# Interface swaps in an antibody Fv against an Alistipes helix-turn-helix protein

The target is a helix-turn-helix domain-containing protein from Alistipes.

Target sequence: MKPRSPKRVNNSLTSAVAWKLKQLRVAKGFSQEYVKENTGVNIQRSESSTTTVSLITLDILCKFYGTSLKEFFNELDIE

Starting Fv: VH: EVQLVESGGGLVQPGGSLRLSCAASGFTFSRYIMNWVRQAPGKGLEWVANIVPVDNKTYYVDSVRGRFTISRDNAKNSLYLQMNSLRAEDTAVYYCARPDHYTLFNPANYFHYWGQGTLVTVSS VL: DIQMTQSPSTLSASVGDRVTITCRASQSIFSNLAWYQQKPRKAPKLLIYKASSLQSGVPSRFSGSGSGTEFTLTISSLQPDDFATYYCQQYFAIPYTFGGGTKVEIK

All structures and binding effects here are calculated predictions that experiments have yet to confirm.

## 1. H:D55N/L:Y96H

In CDR-H2, H:D55 hydrogen-bonds to S31, and in CDR-L3, L:Y96 hydrogen-bonds to the K28 backbone (H: and L: mark the sequentially numbered heavy and light chains; target residues have no prefix). The mutant comes out far behind the starting design in the prediction. No reliable binding pose emerges, so disruption of these bonds is only a possible cause.

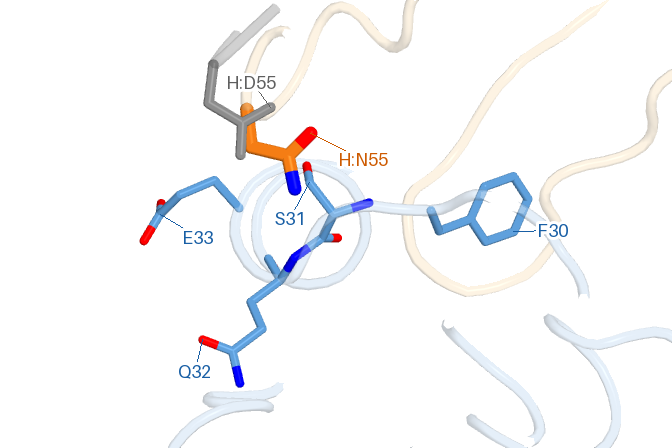
H:D55N overlaid on the earlier pose near S31 and E33, with the old side chain gray, the new one orange and target residues blue. Only one of the repeated predictions is pictured each time, with dashes for its possible hydrogen bonds; the text counts only contacts that most of the models share.

## 2. H:F105V/L:I94F

H:F105 in CDR-H3 rests against K63, while L:I94 in CDR-L3 touches G29 and pairs backbone to backbone with A27. The swaps are expected to hurt greatly. The Fv cannot be placed with confidence; valine may cover too little surface, or phenylalanine may crowd the G29 loop.

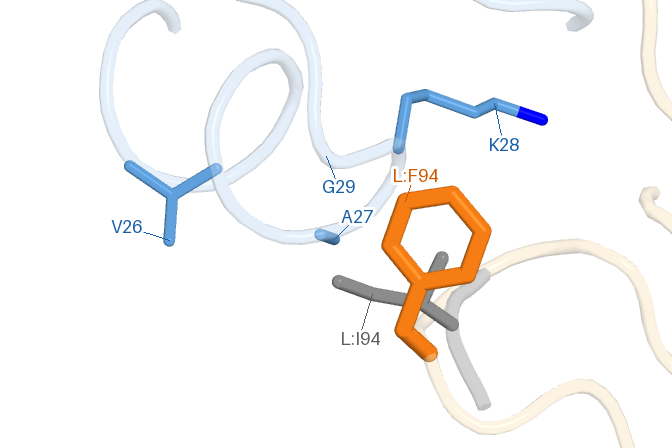
L:I94F beside target A27 and G29.

## 3. H:Y102F/L:I94V

H:Y102 in CDR-H3 contacts and hydrogen-bonds to N38, and L:I94 meets A27 and G29. The prediction is essentially unchanged, leaving the starting design as the incumbent. H:F102 loses the hydrogen bond but lies against N38 and F64, while L:V94 keeps both contacts. The hydroxyl and the extra methyl group appear dispensable.

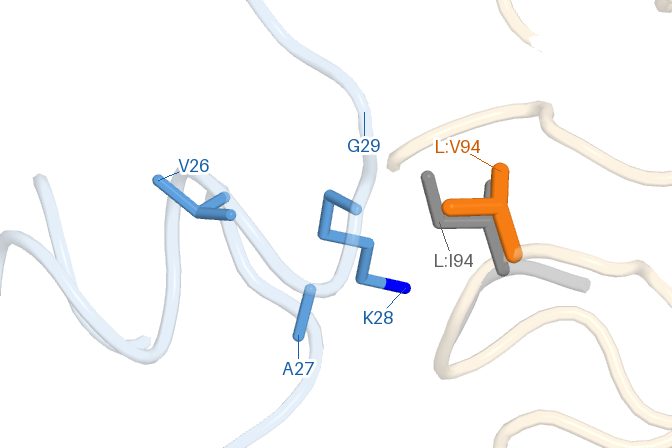
L:I94V beside target A27 and G29.

## 4. H:K57W/H:N109F

H:K57 in CDR-H2 touches S31, and H:N109 in CDR-H3 touches F30. This mutant falls far behind in the prediction. Its pose is uncertain, perhaps because this target loop lacks room for one or both aromatic side chains.

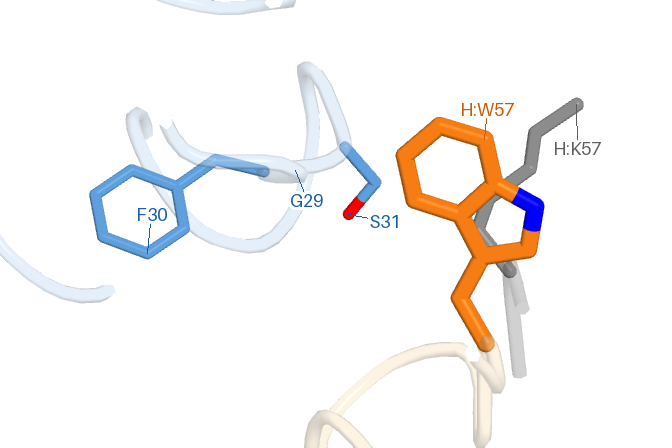
H:K57W with target G29, F30 and S31.

## 5. H:D55I/L:F30D

H:D55 bonds to S31, while L:F30 in CDR-L1 covers T67 and E71. Replacing them is expected to hurt severely, and no dependable pose results. Isoleucine cannot form a side-chain hydrogen bond, and aspartate may repel E71; either could account for the loss.

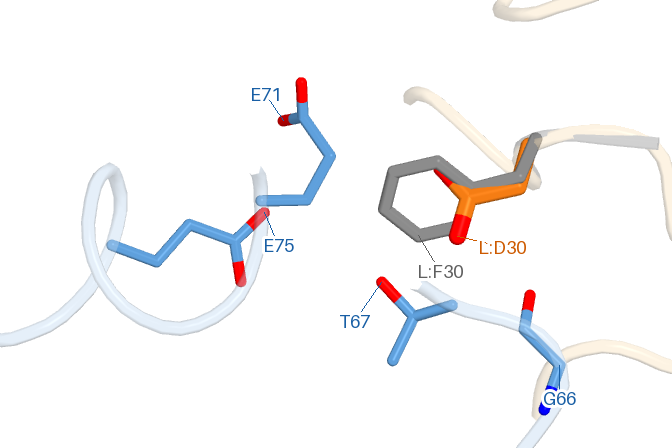
L:F30D overlaid on the earlier pose near target T67 and E71.

## 6. H:I33L/H:D55Q

H:I33 in CDR-H1 sits against the rings of F30 and Y34, and H:D55 bonds to S31. The mutant comes out far behind in the prediction, without a well-defined pose. Leucine's different branching may fit the rings poorly, or glutamine may be too long for the S31 bond.

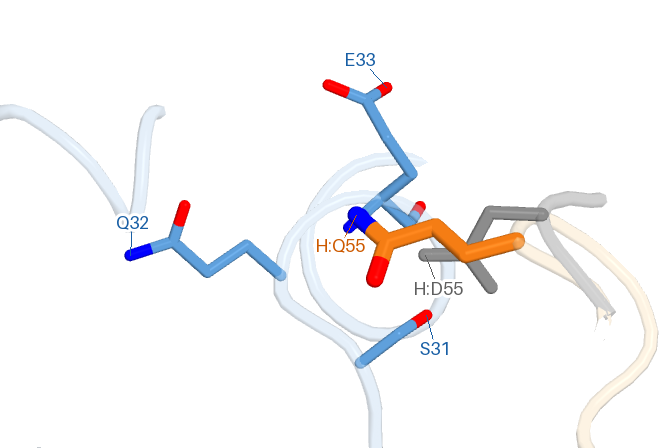
H:D55Q overlaid on the earlier pose near target S31 and E33.

## 7. H:V54G/H:N106R

H:V54 in CDR-H2 lies against E33 and E37, whereas H:N106 in CDR-H3 has no consistent target contact. The pair is expected to help, and the mutant becomes the incumbent.

H:G54 only grazes E33, and H:R106 finds no regular partner. The H:D55 backbone gains a hydrogen bond to E33, although their negative charges now lie close. The contacts of H:L104 with T39 and H:P107 with F64 disappear. Removing a nonpolar group from an acidic surface may let the loop settle, but a contribution from arginine cannot be excluded.

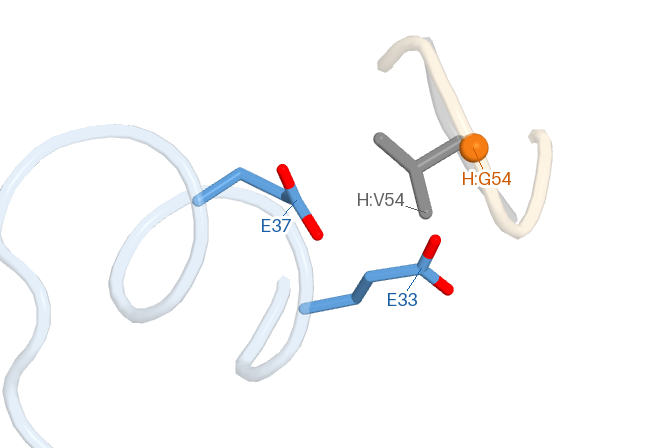
H:V54G with target E33 and E37.

## 8. H:P53H/L:I94V

H:P53 in CDR-H2 leans on Y34, and L:I94 meets A27 and G29. The prediction puts this mutant far behind the incumbent and yields no trustworthy pose. Because L:I94V is tolerated in mutant 3, suspicion falls on losing proline, whose rigid ring may both shape the loop and complement Y34.

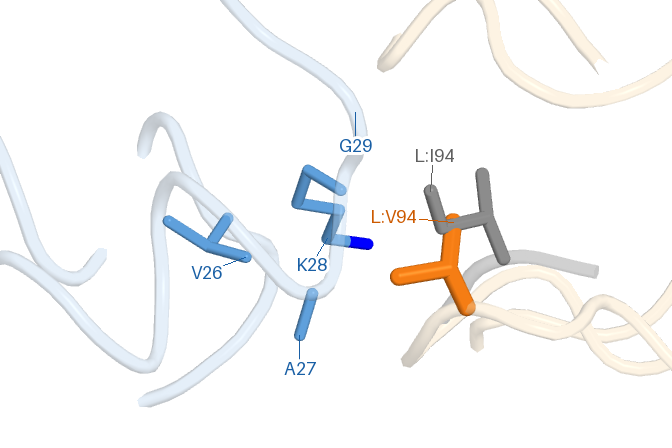
L:I94V with target residues V26 through G29.

## 9. H:G54N/H:D55T

H:G54 skims E33, while H:D55 bonds to S31 and, through its backbone, to E33. The swaps are expected to hurt considerably, and the pose is unresolved. Every mutant so far that replaces H:D55 fares this way, suggesting that aspartate matters, although each carries a second swap.

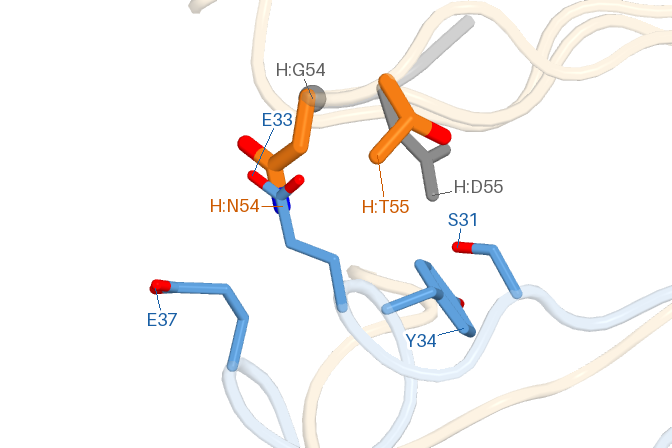
H:G54N/H:D55T overlaid on the earlier pose near target S31, E33 and E37.

## 10. L:F30I/L:Y96W

L:F30 covers T67 and E71, and L:Y96 bonds to the K28 backbone. The mutant comes out far ahead in the prediction and becomes the incumbent.

L:I30 retains both contacts, while L:W96 trades the hydrogen bond for packing against K28. H:K57 also comes near the like-charged R25. The broad indole may suit lysine's long hydrocarbon stem, or isoleucine may fit its site better; the two effects are not separated.

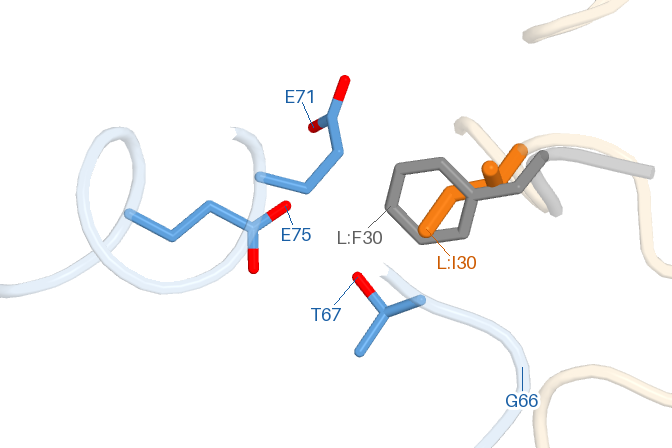
L:F30I with target T67 and E71.

## 11. H:H101S/L:I94W

H:H101 in CDR-H3 has no persistent target contact, and L:I94 meets A27 and G29. These swaps are expected to hurt substantially. L:W94 keeps the A27 bond, packs against A27 instead of G29 and adds a bond to the V26 backbone, while H:K57 leaves R25. These contacts do not explain the loss, though both aromatics tried at L:94 occur in poorly performing mutants.

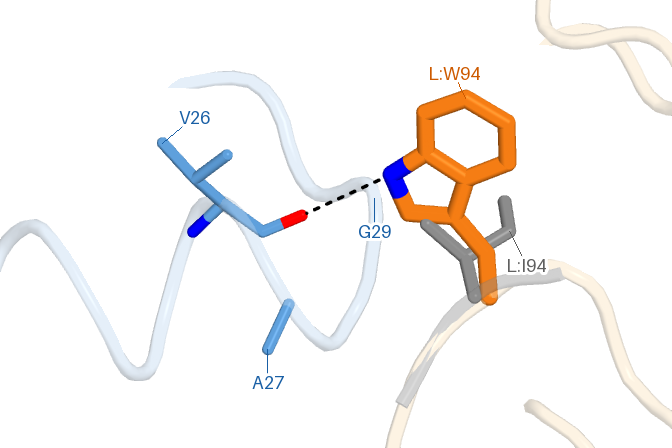
L:I94W with target V26, A27 and G29.

## 12. H:V52I/H:Y59N

In CDR-H2, H:V52 touches Y34 and H:Y59 touches G29. The prediction places the mutant ahead, making it the incumbent.

H:I52 stays against Y34. Both H:N59 and H:K57 now contact G29 and hydrogen-bond to its backbone; H:K57 is no longer near R25, and H:D55 gains packing with E33. Glycine leaves its backbone accessible, and the smaller asparagine may give both polar side chains room to reach it.

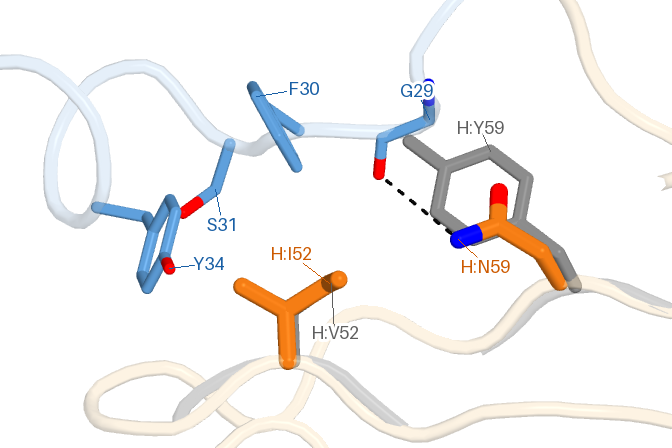
H:V52I/H:Y59N with target G29 and Y34.

## 13. H:I33W/H:A108I

H:I33 sits against F30 and Y34, and H:A108 in CDR-H3 brushes Y34. Enlarging both is expected to hurt greatly. H:W33 keeps its contacts and adds a hydrogen bond to Y34, which H:I108 still scarcely reaches. However, H:K57 loses its hold on G29, and H:D55 its packing with E33. The added bulk may displace CDR-H2.

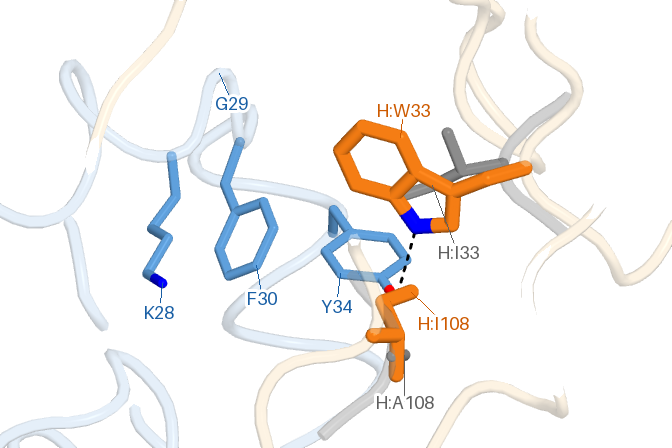
H:I33W/H:A108I with target F30 and Y34.

## 14. H:N59Y/L:Y91S

H:N59 bonds to the G29 backbone, and L:Y91 in CDR-L3 bonds through its own backbone to K28. The mutant comes out behind in the prediction. L:S91 preserves its bond, but both bonds to G29 vanish, H:D55 loses its E33 packing and H:K57 returns toward R25. This reversal supports a role for asparagine in mutant 12, although losing the L:Y91 ring may also matter.

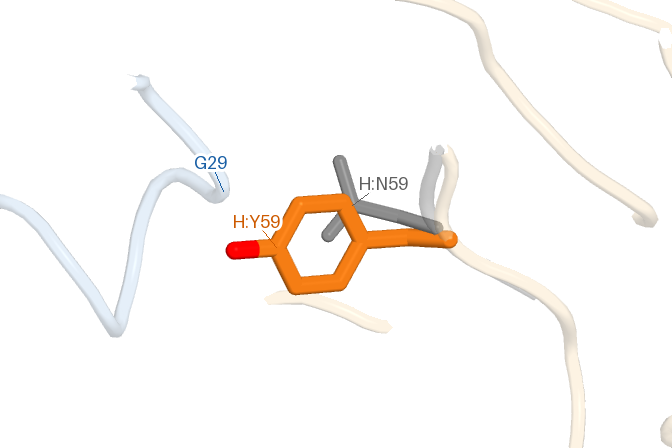
H:N59Y beside target G29.

## 15. H:G54N/L:I30T

H:G54 makes marginal contact with E33, and L:I30 covers T67 and E71. The combination is expected to hurt. H:N54 touches E33 and bonds to E37, while L:T30 bonds to the G66 backbone and keeps E71 but loses T67. The new hydrogen bonds may not repay the lost nonpolar packing or glycine flexibility.

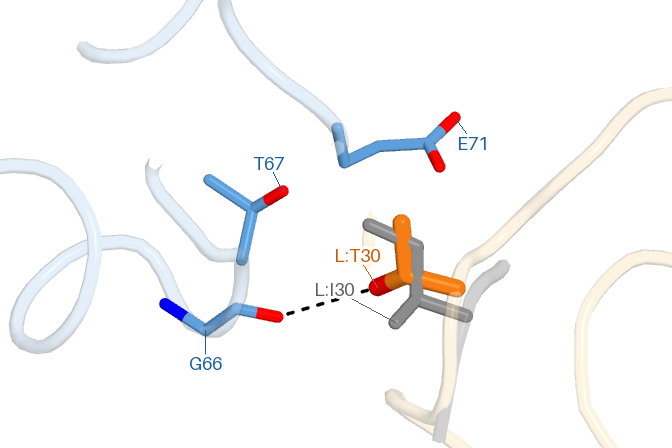
L:I30T with target G66, T67 and E71.

## 16. H:I52A/H:N109D

H:I52 rests on Y34, and H:N109 on F30. The mutant comes out about level in the prediction, so the incumbent stays. H:A52 loses regular target contact, while H:D109 exchanges F30 packing for a salt bridge with K28. A gain may offset a loss, or both changes may matter little.

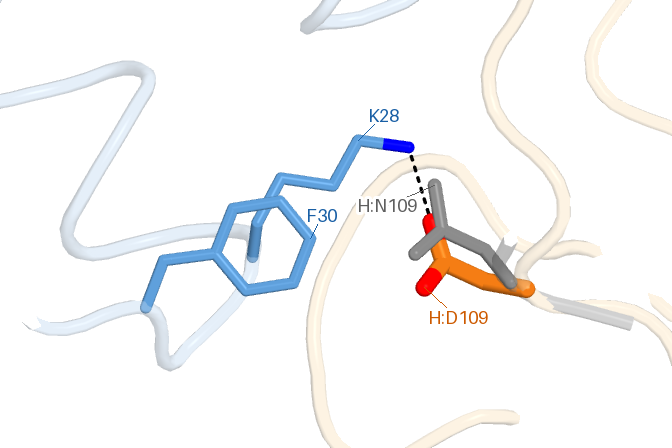
H:N109D with target K28 and F30.

## Best design and target preferences

Mutant 12 is the overall best and comes out far ahead of the starting design in the prediction, with a confidently modelled interface. It carries H:V52I/H:V54G/H:Y59N/H:N106R/L:F30I/L:Y96W.

Final Fv: VH: EVQLVESGGGLVQPGGSLRLSCAASGFTFSRYIMNWVRQAPGKGLEWVANIIPGDNKTNYVDSVRGRFTISRDNAKNSLYLQMNSLRAEDTAVYYCARPDHYTLFRPANYFHYWGQGTLVTVSS VL: DIQMTQSPSTLSASVGDRVTITCRASQSIISNLAWYQQKPRKAPKLLIYKASSLQSGVPSRFSGSGSGTEFTLTISSLQPDDFATYYCQQYFAIPWTFGGGTKVEIK

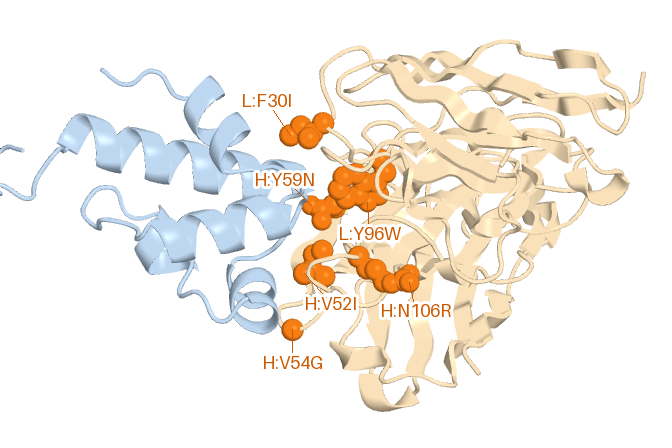
The final complex, with the target pale blue, the binder pale orange and side chains that differ from the start as orange spheres.

The predictions favor a binder that hydrogen-bonds along the target from A27 to S31. The backbones of L:I94 and L:Y91 engage A27 and K28, the polar H:N59 and H:K57 reach the G29 backbone, and aspartate at H:55 meets S31. Around these bonds, they favor compact nonpolar residues at H:33 against F30 and Y34 and at H:52 and H:53 against Y34, along with glycine at H:54. On the light chain, tryptophan at L:96 against K28 is favored together with isoleucine at L:30 against T67 and E71.

The predictions disfavor mutants that replace H:D55 or H:P53, put aromatics at H:33, H:57, H:109 or L:94, or make L:30 polar or acidic. An added hydrogen bond does not by itself ensure a predicted gain. Because all swaps come in pairs, these preferences at individual positions remain inferences.